# Nanobody replacements against an HTH marR-type domain-containing protein

The target is an HTH marR-type domain-containing protein from Lactobacillales.

Target sequence: MIMTNLQQNQEQIMTSLTDLFNKIDAYYKPQMEAEFSNISLSEIETIEFIAKTPYPNVTKLAHHLYMTRGAASKIAKKLLKKNLVESYQIPQNKKEIYFRLTKEGQEINDRHESLHQKFSEKDQVIFDELTDESVSNILKFLNKYNNHLDSAIRNNIEK

Starting nanobody, numbered sequentially from its first residue: EVQLVESGGGLVQTGGSLRLSCTASGSDIKYADMGWYRQVPGTQYELVAGILSSGNTNYEDSVKGRFTISRDNAKNTLYLQMNSLKPEDTGMYYCAGVFEGRPIMSWGQGTQVTVSS

A model of the two together, with the target as the first chain:
């Protein structure tokens, strides 16, 4: 099989991204798991989402996690049982249930943010070397690729 | 029994500034998700700005860069700094919050903001 220069560039980029994510998992994931041994990654991601999102409900959570509403609902129910999340309603939409963090949930989120801050500080030297042009080109590629995948992912979740 | 009391509304010219305050009693805003809502008579309530218990803020697009939500946990008080005011910012402004262990959002009585051209 003969590869063009464009096909070689695509292979190099995708191989490098795969290797990067594998290294990120190998280095950071065990530290996350040690810090949060009784809380799954999906549960931590849900806590972070609720901390940052106004009026978070199961539909928004499912969209954020790229999963079905049923799967997202199961995660929310686990957090409710653990008293890391509680639910509420607003008068303008009495049919919808929204979530917020409890004090315990907020403590988990604060620890999660602190750990991420430590990771970010360790990696800052890599980003300090980037020019504005390099940042722009990297973001342009990433945004275009993410947009390319969005409709395909959404269709798979709905089906 | 959470009570929210707004103040700081008034009449101001286009381009002016106002600072709204909301003092809570009966519960601690440190652990609440708080927000400012506005309503022009005959319209629905619109979230203007929110600050979650995490400290994360969010703003309606038309006020970004002009309005700043903040809180002083020691005074149990929520603020909205409104700069570069426009006639379309005119409305009744409500402080609202979801407090720990309470299944329904709490609302204040509102304070009127009027921006003249």
């Amino acid at each position: 099989m003969i590869m063009t220069n464009l096909q070689q560039n695509q292979e190099q980029i995708m191989t490098s991204l795969t290797d990067l994510f594998n290294k990120i998992d190998a280095y950071y994931k065990p530290q996350m798991e040690a810090e949060f041994s009784n809380i799954s990654l999906s549960e931590i991601e849900t806590i972070e989402f609720i901390a940052k999102t106004p009026y978070p409900n199961v539909t928004k959570l499912a969209h954020h996690l790229y999963m079905t509403r049923g799967a997202a609902s199961k995660i929310a129910k686990k957090l409710l049982k653990k008293n890391l999340v509680e639910s509420y309603q607003i008068p303008q939409n009495k049919k919808e249930i929204y979530f917020r963090l409890t004090k315990e949930g907020q403590e988990i989120n604060d620890r999660h943010e602190s750990l991420h801050q430590k990771f970010s500080e360790k990696d800052q030297v890599i980003f300090d070397e980037l020019t504005d042009e390099s940042v722009s080109n990297i973001l342009k590629f990433l945004n275009k690729y993410n947009n390319h995948l969005d409709s395909a992912i959404r269709n798979n979740i709905e089906k | 029994e959470v009570q929210l009391v707004e103040s700081g509304g008034g009449l101001v010219q286009t381009g002016g500034s106002l600072r709204l305050s909301c003092t809570a009693s009966g519960s601690d805003i440190k652990y609440a998700d708080m927000g400012w809502y506005r309503q022009v008579p005959g319209t629905q309530y619109e979230l203007v700005a929110g600050i979650l218990s995490s400290g994360n803020t969010n703003y309606e697009d038309s006020v970004k860069g002009r309005f700043t939500i903040s809180r002083d946990n020691a005074k149990n008080t929520l603020y909205l700094q409104m700069n570069s005011l426009k006639p379309e910012d005119t409305g009744m402004y409500y402080c609202a919050g979801v407090f720990e262990g309470r299944p329904i959002m709490s609302w204040g009585q509102g304070t009127q903001v009027t921006v003249s051209s």

Every structure and every outcome described here was computed; none was measured in an assay.

## Trial 1: R102V

The first replacement exchanged a long, positively charged arginine in CDR3 for a small, uncharged valine. Predicted affinity rose, and R102V was carried forward. Arg102 had only grazed the target's Tyr88, and Val102 made similarly light contact with Tyr88 and Glu86. Elsewhere, the binder's Asp33 lost its salt bridge with the target's Arg100, and the binder's Glu100 came close to Glu86, a residue of like charge. None of these changes accounts for the gain, so its cause stays open.

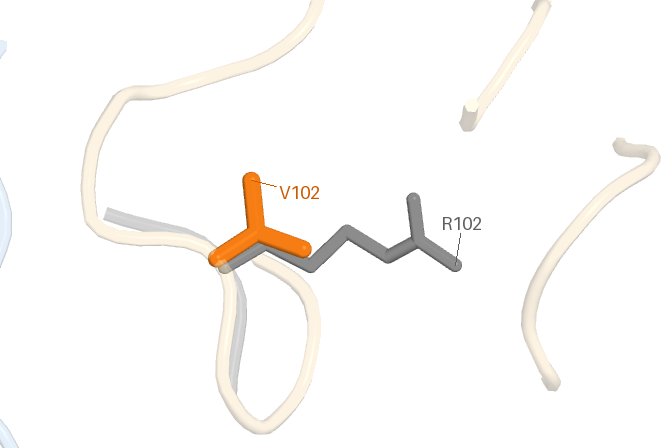
Close-up of R102V, with the old side chain in gray and the new one in orange; target residues would be blue, but none is close enough to be drawn. Throughout, dashed lines are the polar contacts of just the one model drawn; the text follows the consensus of the predictions, so the two can differ.

## Trial 2: A32K + V98I + G101H + V102T

This set put a lysine in CDR1 and changed three CDR3 positions. Predicted affinity fell by a large margin, and the working design stayed as it was. In that design, Val98 lay against the target's Tyr88 and Arg100, and the backbone of Gly101 hydrogen-bonded to Glu86. The model gave no trustworthy placement for the variant, so there are no new contacts to compare. Lys32 would have added positive charge near Arg100, which may have hurt, but the four replacements cannot be separated.

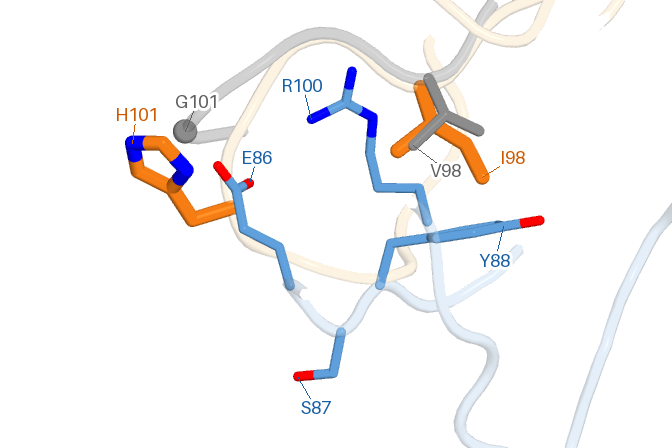
Close-up of G101H and V98I, with the variant laid onto the earlier design's pose, near the target's Glu86, Ser87, Tyr88 and Arg100.

## Trial 3: S54R + N56M + G101V + V102T

Here two CDR2 residues changed along with two in CDR3. The result was another large drop in predicted affinity, and nothing was kept. Ser54 had been well placed: its side chain hydrogen-bonded to the backbone of the target's Ala51, and its own backbone hydrogen-bonded to Gln106. Asn56 had rested on Lys52. Once more the variant had no reliable modelled position. Swapping a small serine for a bulky, charged arginine is a plausible source of trouble, though the set does not isolate it.

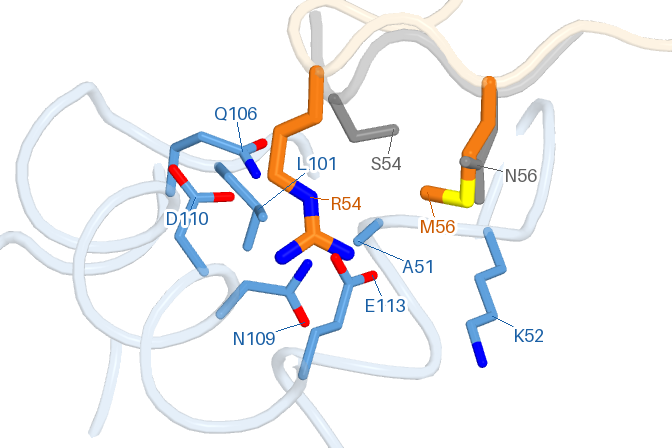
Close-up of N56M and S54R, with the variant laid onto the earlier design's pose, near target residues including Ala51, Lys52, Gln106 and Glu113.

## Trial 4: M105E

Near the end of CDR3, a greasy methionine gave way to a negatively charged glutamate. Predicted affinity rose, and M105E joined the working design. Met105 had lain against the target's Tyr55 and Ile90 while its backbone paired with that of Gln89. Glu105 kept all of this and added a hydrogen bond to Tyr55. That extra polar contact is the likely reason for the gain, although the neighboring Ile104 also settled against Ile90.

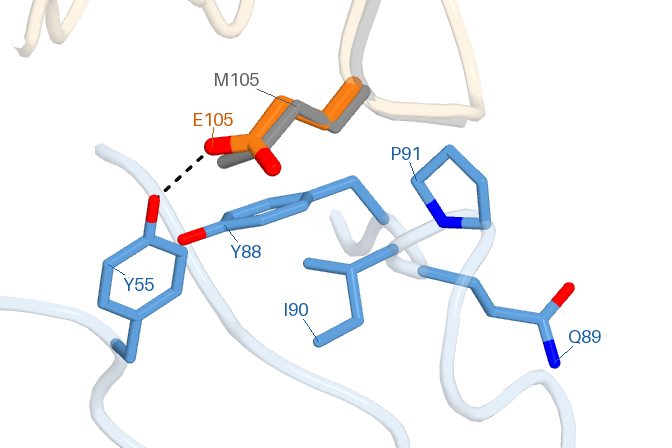
Close-up of M105E, with the target's Tyr55, Tyr88, Gln89, Ile90 and Pro91.

## Trial 5: D33N + L52M + N56Y + I104V

This set touched all three CDRs. Predicted affinity rose, and all four replacements were carried forward. Tyr56 kept Asn56's contact with the target's Lys52 and gained a hydrogen bond to Glu113. Met52 touched Ala51, Thr53 and Pro54, where Leu52 had touched Lys52 and Thr53. Residue 33 stayed only lightly in contact with Arg100, and Val104 kept Pro91 but gave up Ile90 and Lys94. Tyrosine's larger, hydrogen-bonding side chain is the most visible improvement, but credit belongs to the set as a whole.

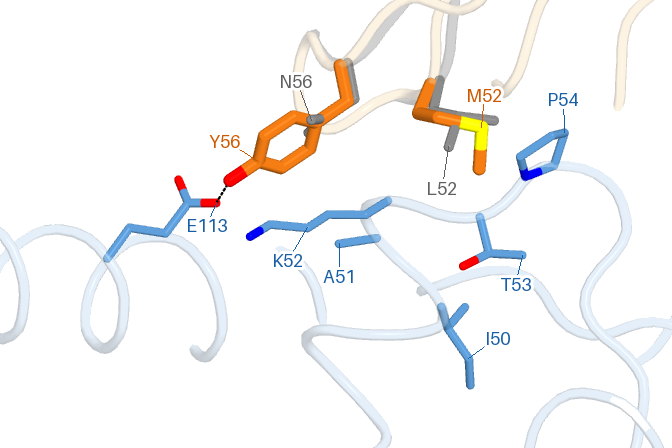
Close-up of L52M and N56Y, with the target's Ile50, Ala51, Lys52, Thr53, Pro54 and Glu113.

## Trial 6: N33Q

Glutamine carries the same amide group as asparagine on a longer side chain. At this CDR1 position the replacement lowered predicted affinity, and Asn33 stayed. Gln33 did gain a hydrogen bond to the target's Tyr88, where Asn33 had only skimmed Arg100. Meanwhile, the binder's Ser54 lost its close contact with Ala51. The extra length may have cost more in fit than the new bond returned.

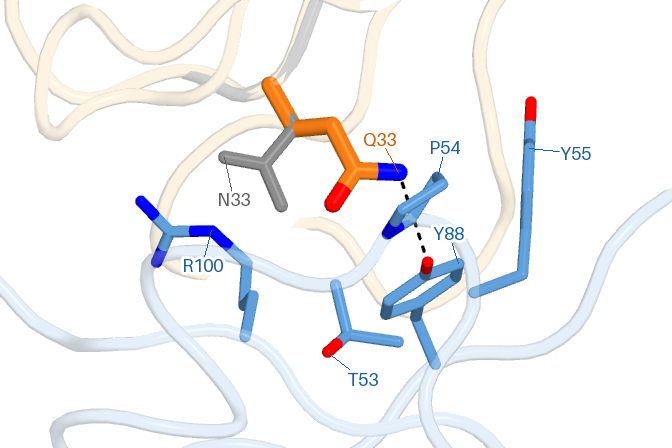
Close-up of N33Q, with the target's Thr53, Pro54, Tyr55, Tyr88 and Arg100.

## Trial 7: G101N

Asparagine gives this CDR3 glycine a polar side chain. Predicted affinity was essentially unchanged, and Gly101 was retained. Before and after, the contact was the same: a hydrogen bond from the binder's backbone to the target's Glu86. Since the side chain takes no part in that bond, a neutral result makes sense.

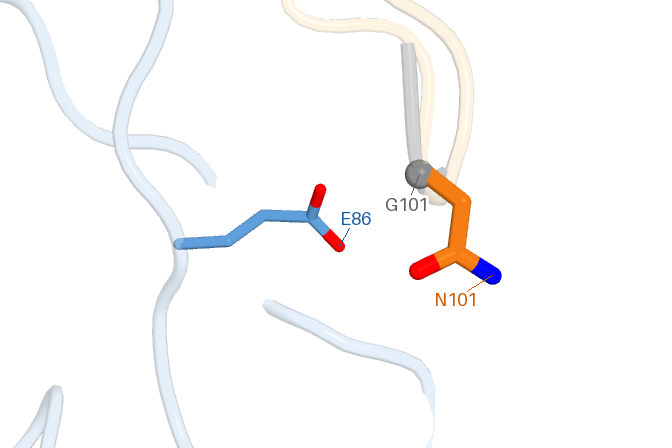
Close-up of G101N, with the target's Glu86.

## Trial 8: E100D

Aspartate keeps the negative charge of this CDR3 glutamate on a shorter side chain. Predicted affinity held about level, so Glu100 remained. Glu100 sat near two target residues of like charge, Glu86 and Glu104. Asp100 formed a salt bridge with Arg100 and touched Lys103, but was still close to Glu86. The new attraction looks favorable on paper, yet the contacts do not show why it brought no predicted gain.

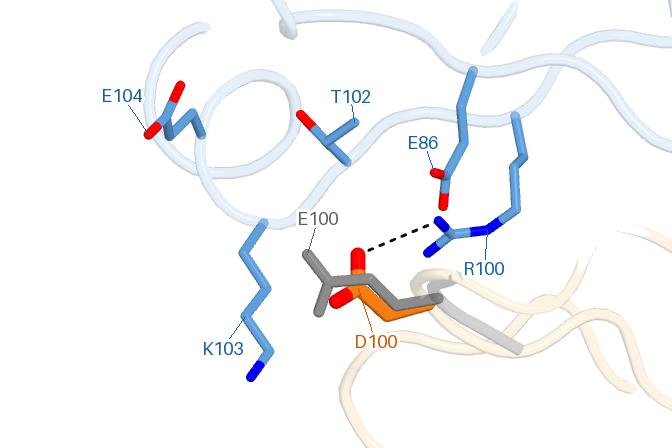
Close-up of E100D, with the target's Glu86, Arg100, Thr102, Lys103 and Glu104.

## Trial 9: M52F

In CDR2, a flexible methionine was exchanged for a bulky aromatic ring. Predicted affinity fell, and Met52 was kept. Phe52 held on to the target's Ala51, Thr53 and Pro54 and even added Lys52, while the binder's Tyr56 moved against Ala51. In return, Ser54 lost its close contact with Ala51. The rigid ring may simply be too large here, so that touching more residues did not mean a better fit.

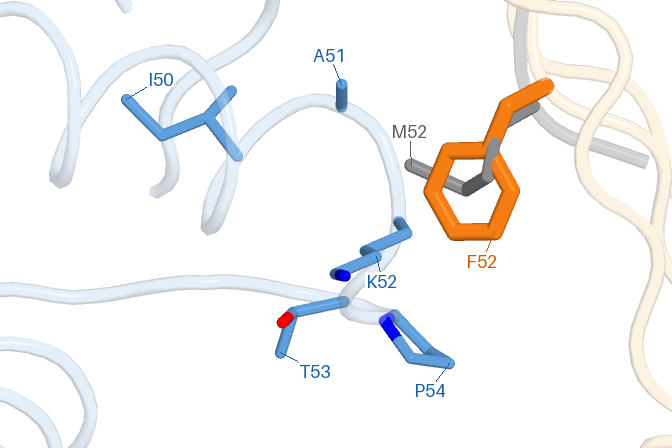
Close-up of M52F, with the target's Ile50, Ala51, Lys52, Thr53 and Pro54.

## Trial 10: Y31H + Y56N + N58D + F99P

These replacements spanned CDR1, CDR2 and CDR3. Predicted affinity dropped sharply, and the working design was left alone. Three of the original residues had clear roles: Tyr31 lay against the target's Lys103 and hydrogen-bonded to Arg100 through its backbone, Tyr56 reached Lys52 and Glu113, and Asn58 rested on Pro54. Phe99 made only slight contact. The model could not place the variant with any confidence. Losing two aromatic residues that face the target may have contributed, but no single replacement can be blamed.

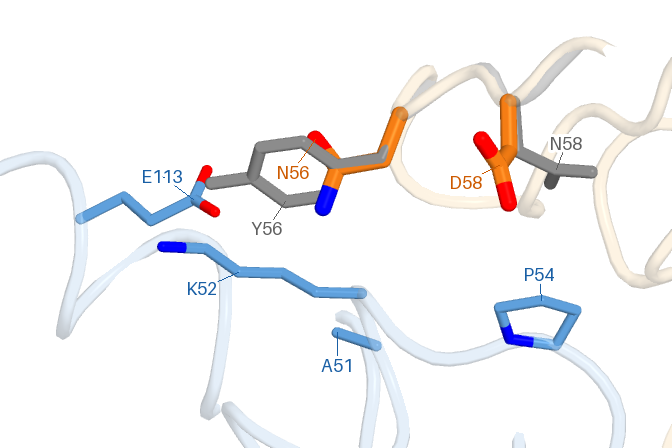
Close-up of Y56N and N58D, with the variant laid onto the earlier design's pose, near the target's Ala51, Lys52, Pro54 and Glu113.

## Trial 11: E105I

Isoleucine removed the charge from position 105 and put a branched, greasy side chain in its place. The fall in predicted affinity was large, and Glu105 stayed. Ile105 kept its backbone pairing with the target's Gln89 and its contact with Ile90, but lost Tyr55 altogether, both the hydrogen bond and the close contact. The binder's Trp107 also came away from Pro91. Both Met105 and Glu105 had reached Tyr55, so losing that residue is the likeliest reason for the drop.

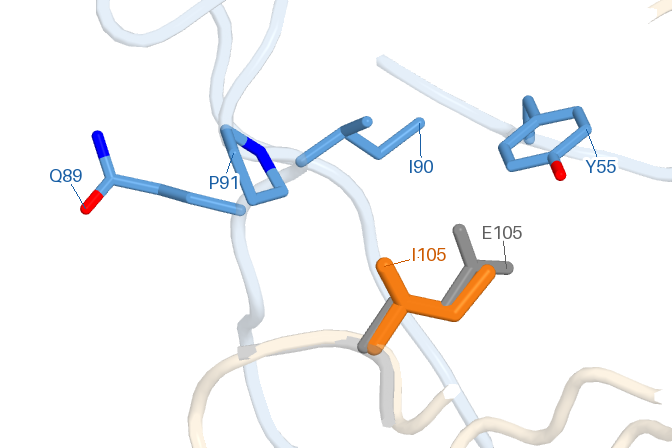
Close-up of E105I, with the target's Tyr55, Gln89, Ile90 and Pro91.

## Trial 12: N33D + M52L + S54G + Y56N

Three of these replacements restored starting residues, while S54G was new. Predicted affinity fell, and none was adopted. Gly54, which has no side chain to offer, lost the hydrogen bonds to the target's Ala51 and Gln106. Asn56 lost the one to Glu113. There were gains too, with the binder's Tyr45 meeting Gln92 and Glu100 hydrogen-bonding to the backbone of Lys103. The lost CDR2 hydrogen bonds probably outweighed them, though the shares of S54G and Y56N remain unknown.

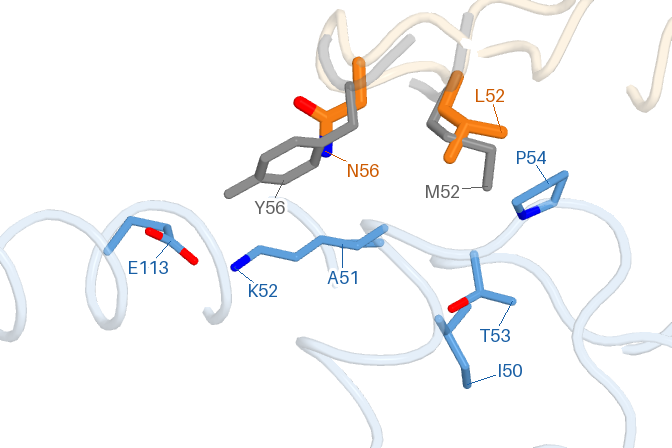
Close-up of M52L and Y56N, with the target's Ile50, Ala51, Lys52, Thr53, Pro54 and Glu113.

## Trial 13: M52L

This time the leucine was tested alone. Predicted affinity barely moved, and Met52 stayed. Leu52 touched the target's Lys52 and Thr53, whereas Met52 touched Ala51, Thr53 and Pro54. Two flexible, greasy side chains of similar size seem interchangeable here.

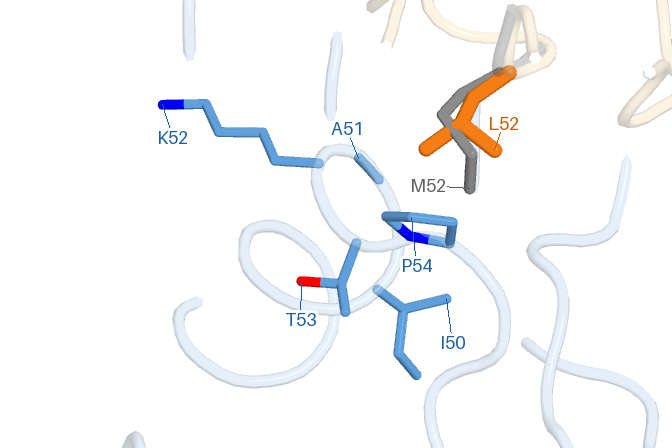
Close-up of M52L, with the target's Ile50, Ala51, Lys52, Thr53 and Pro54.

## Trial 14: V104L

Leucine is a slightly larger version of this CDR3 valine. The model saw no real difference in affinity, so Val104 was kept. Leu104 touched the target's Gln89, Ile90 and Pro91, compared with Pro91 alone for Val104. The contacts do not explain why the wider reach added nothing.

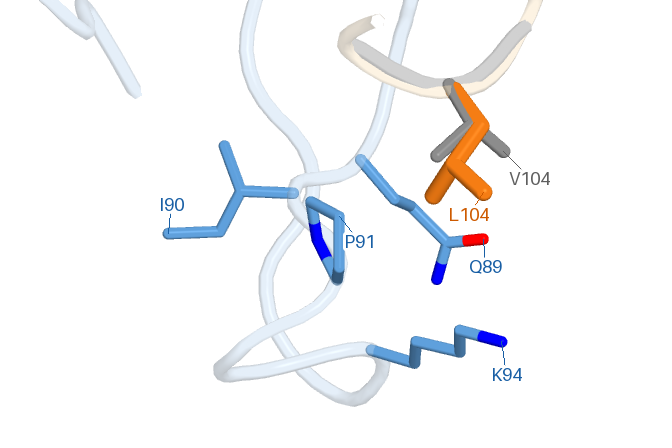
Close-up of V104L, with the target's Gln89, Ile90, Pro91 and Lys94.

## Trial 15: Y31F

Phenylalanine keeps the aromatic ring of this CDR1 tyrosine and drops its hydroxyl. Predicted affinity stayed about the same, and Tyr31 was retained. The ring still lay against the target's Lys103, and the backbone still hydrogen-bonded to Arg100. The hydroxyl therefore appears to contribute little.

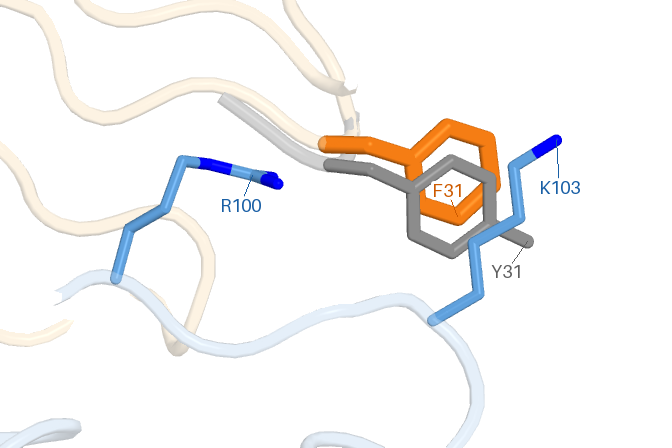
Close-up of Y31F, with the target's Arg100 and Lys103.

## Trial 16: P103D

Here a rigid, uncharged proline in CDR3 became a negatively charged aspartate. Predicted affinity fell, and Pro103 was kept. The backbone pairing with the target's Gln89 survived the change, so the listed contacts do not explain the loss.

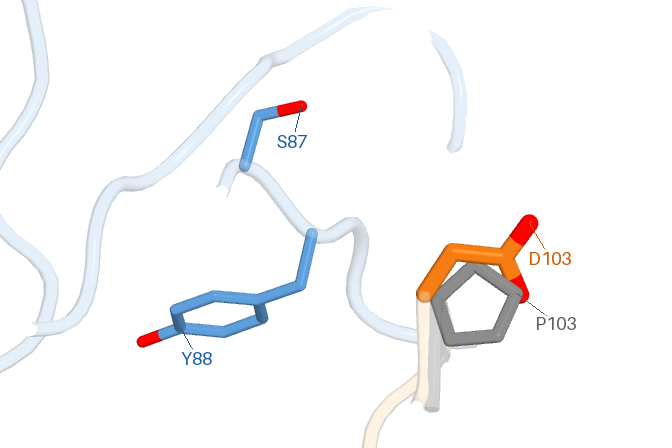
Close-up of P103D, with the target's Ser87 and Tyr88.

## The final design

The best design was the one reached in trial 5, carrying R102V + M105E + D33N + L52M + N56Y + I104V. Its predicted affinity was far above that of the start, and its modelled interface is moderately confident.

Final nanobody: EVQLVESGGGLVQTGGSLRLSCTASGSDIKYANMGWYRQVPGTQYELVAGIMSSGYTNYEDSVKGRFTISRDNAKNTLYLQMNSLKPEDTGMYYCAGVFEGVPVESWGQGTQVTVSS

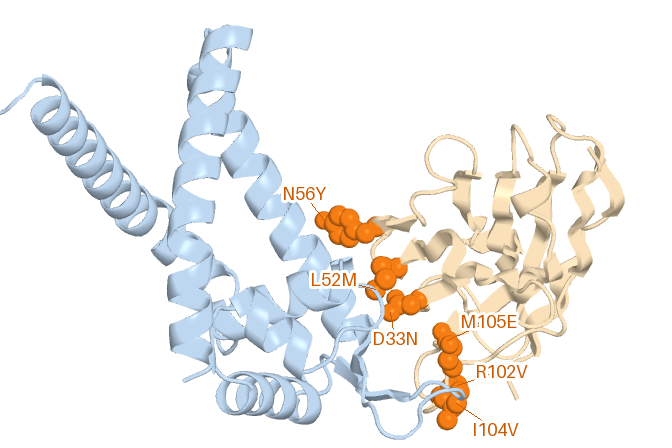
The whole final complex, with the target in pale blue, the binder in pale orange, and the side chains that differ from the start as orange spheres.

## What this target wants from a binder

The predictions favor a side chain at position 105 that reaches the target's Tyr55. Glutamate did this best, methionine less well, and isoleucine, which missed Tyr55, is one to avoid.

In CDR2, position 52 wants a flexible, greasy side chain: methionine and leucine were equivalent, and phenylalanine was worse. Ser54 and Tyr56 supply hydrogen bonds to Ala51, Gln106 and Glu113. Keeping them looks sensible, but they were only ever changed alongside other residues, so their separate worth is uncertain.

In CDR1, position 31 needs an aromatic ring against Lys103, with or without a hydroxyl. Position 33 favors asparagine over the longer glutamine; asparagine and aspartate were never compared on their own.

Across CDR3, position 100 accepted either acidic residue, and position 101 accepted glycine or asparagine while its backbone held Glu86. Valine was favored over arginine at 102, and proline over aspartate at 103. Position 104 took valine or leucine equally well. Val98 touches Tyr88 and Arg100, but was replaced only within a failing set, so its importance is unproven.

The broader lesson is that more contacts did not reliably mean higher predicted affinity. Gln33, Phe52 and Leu104 each gained some without any predicted benefit, so fit matters as much as reach.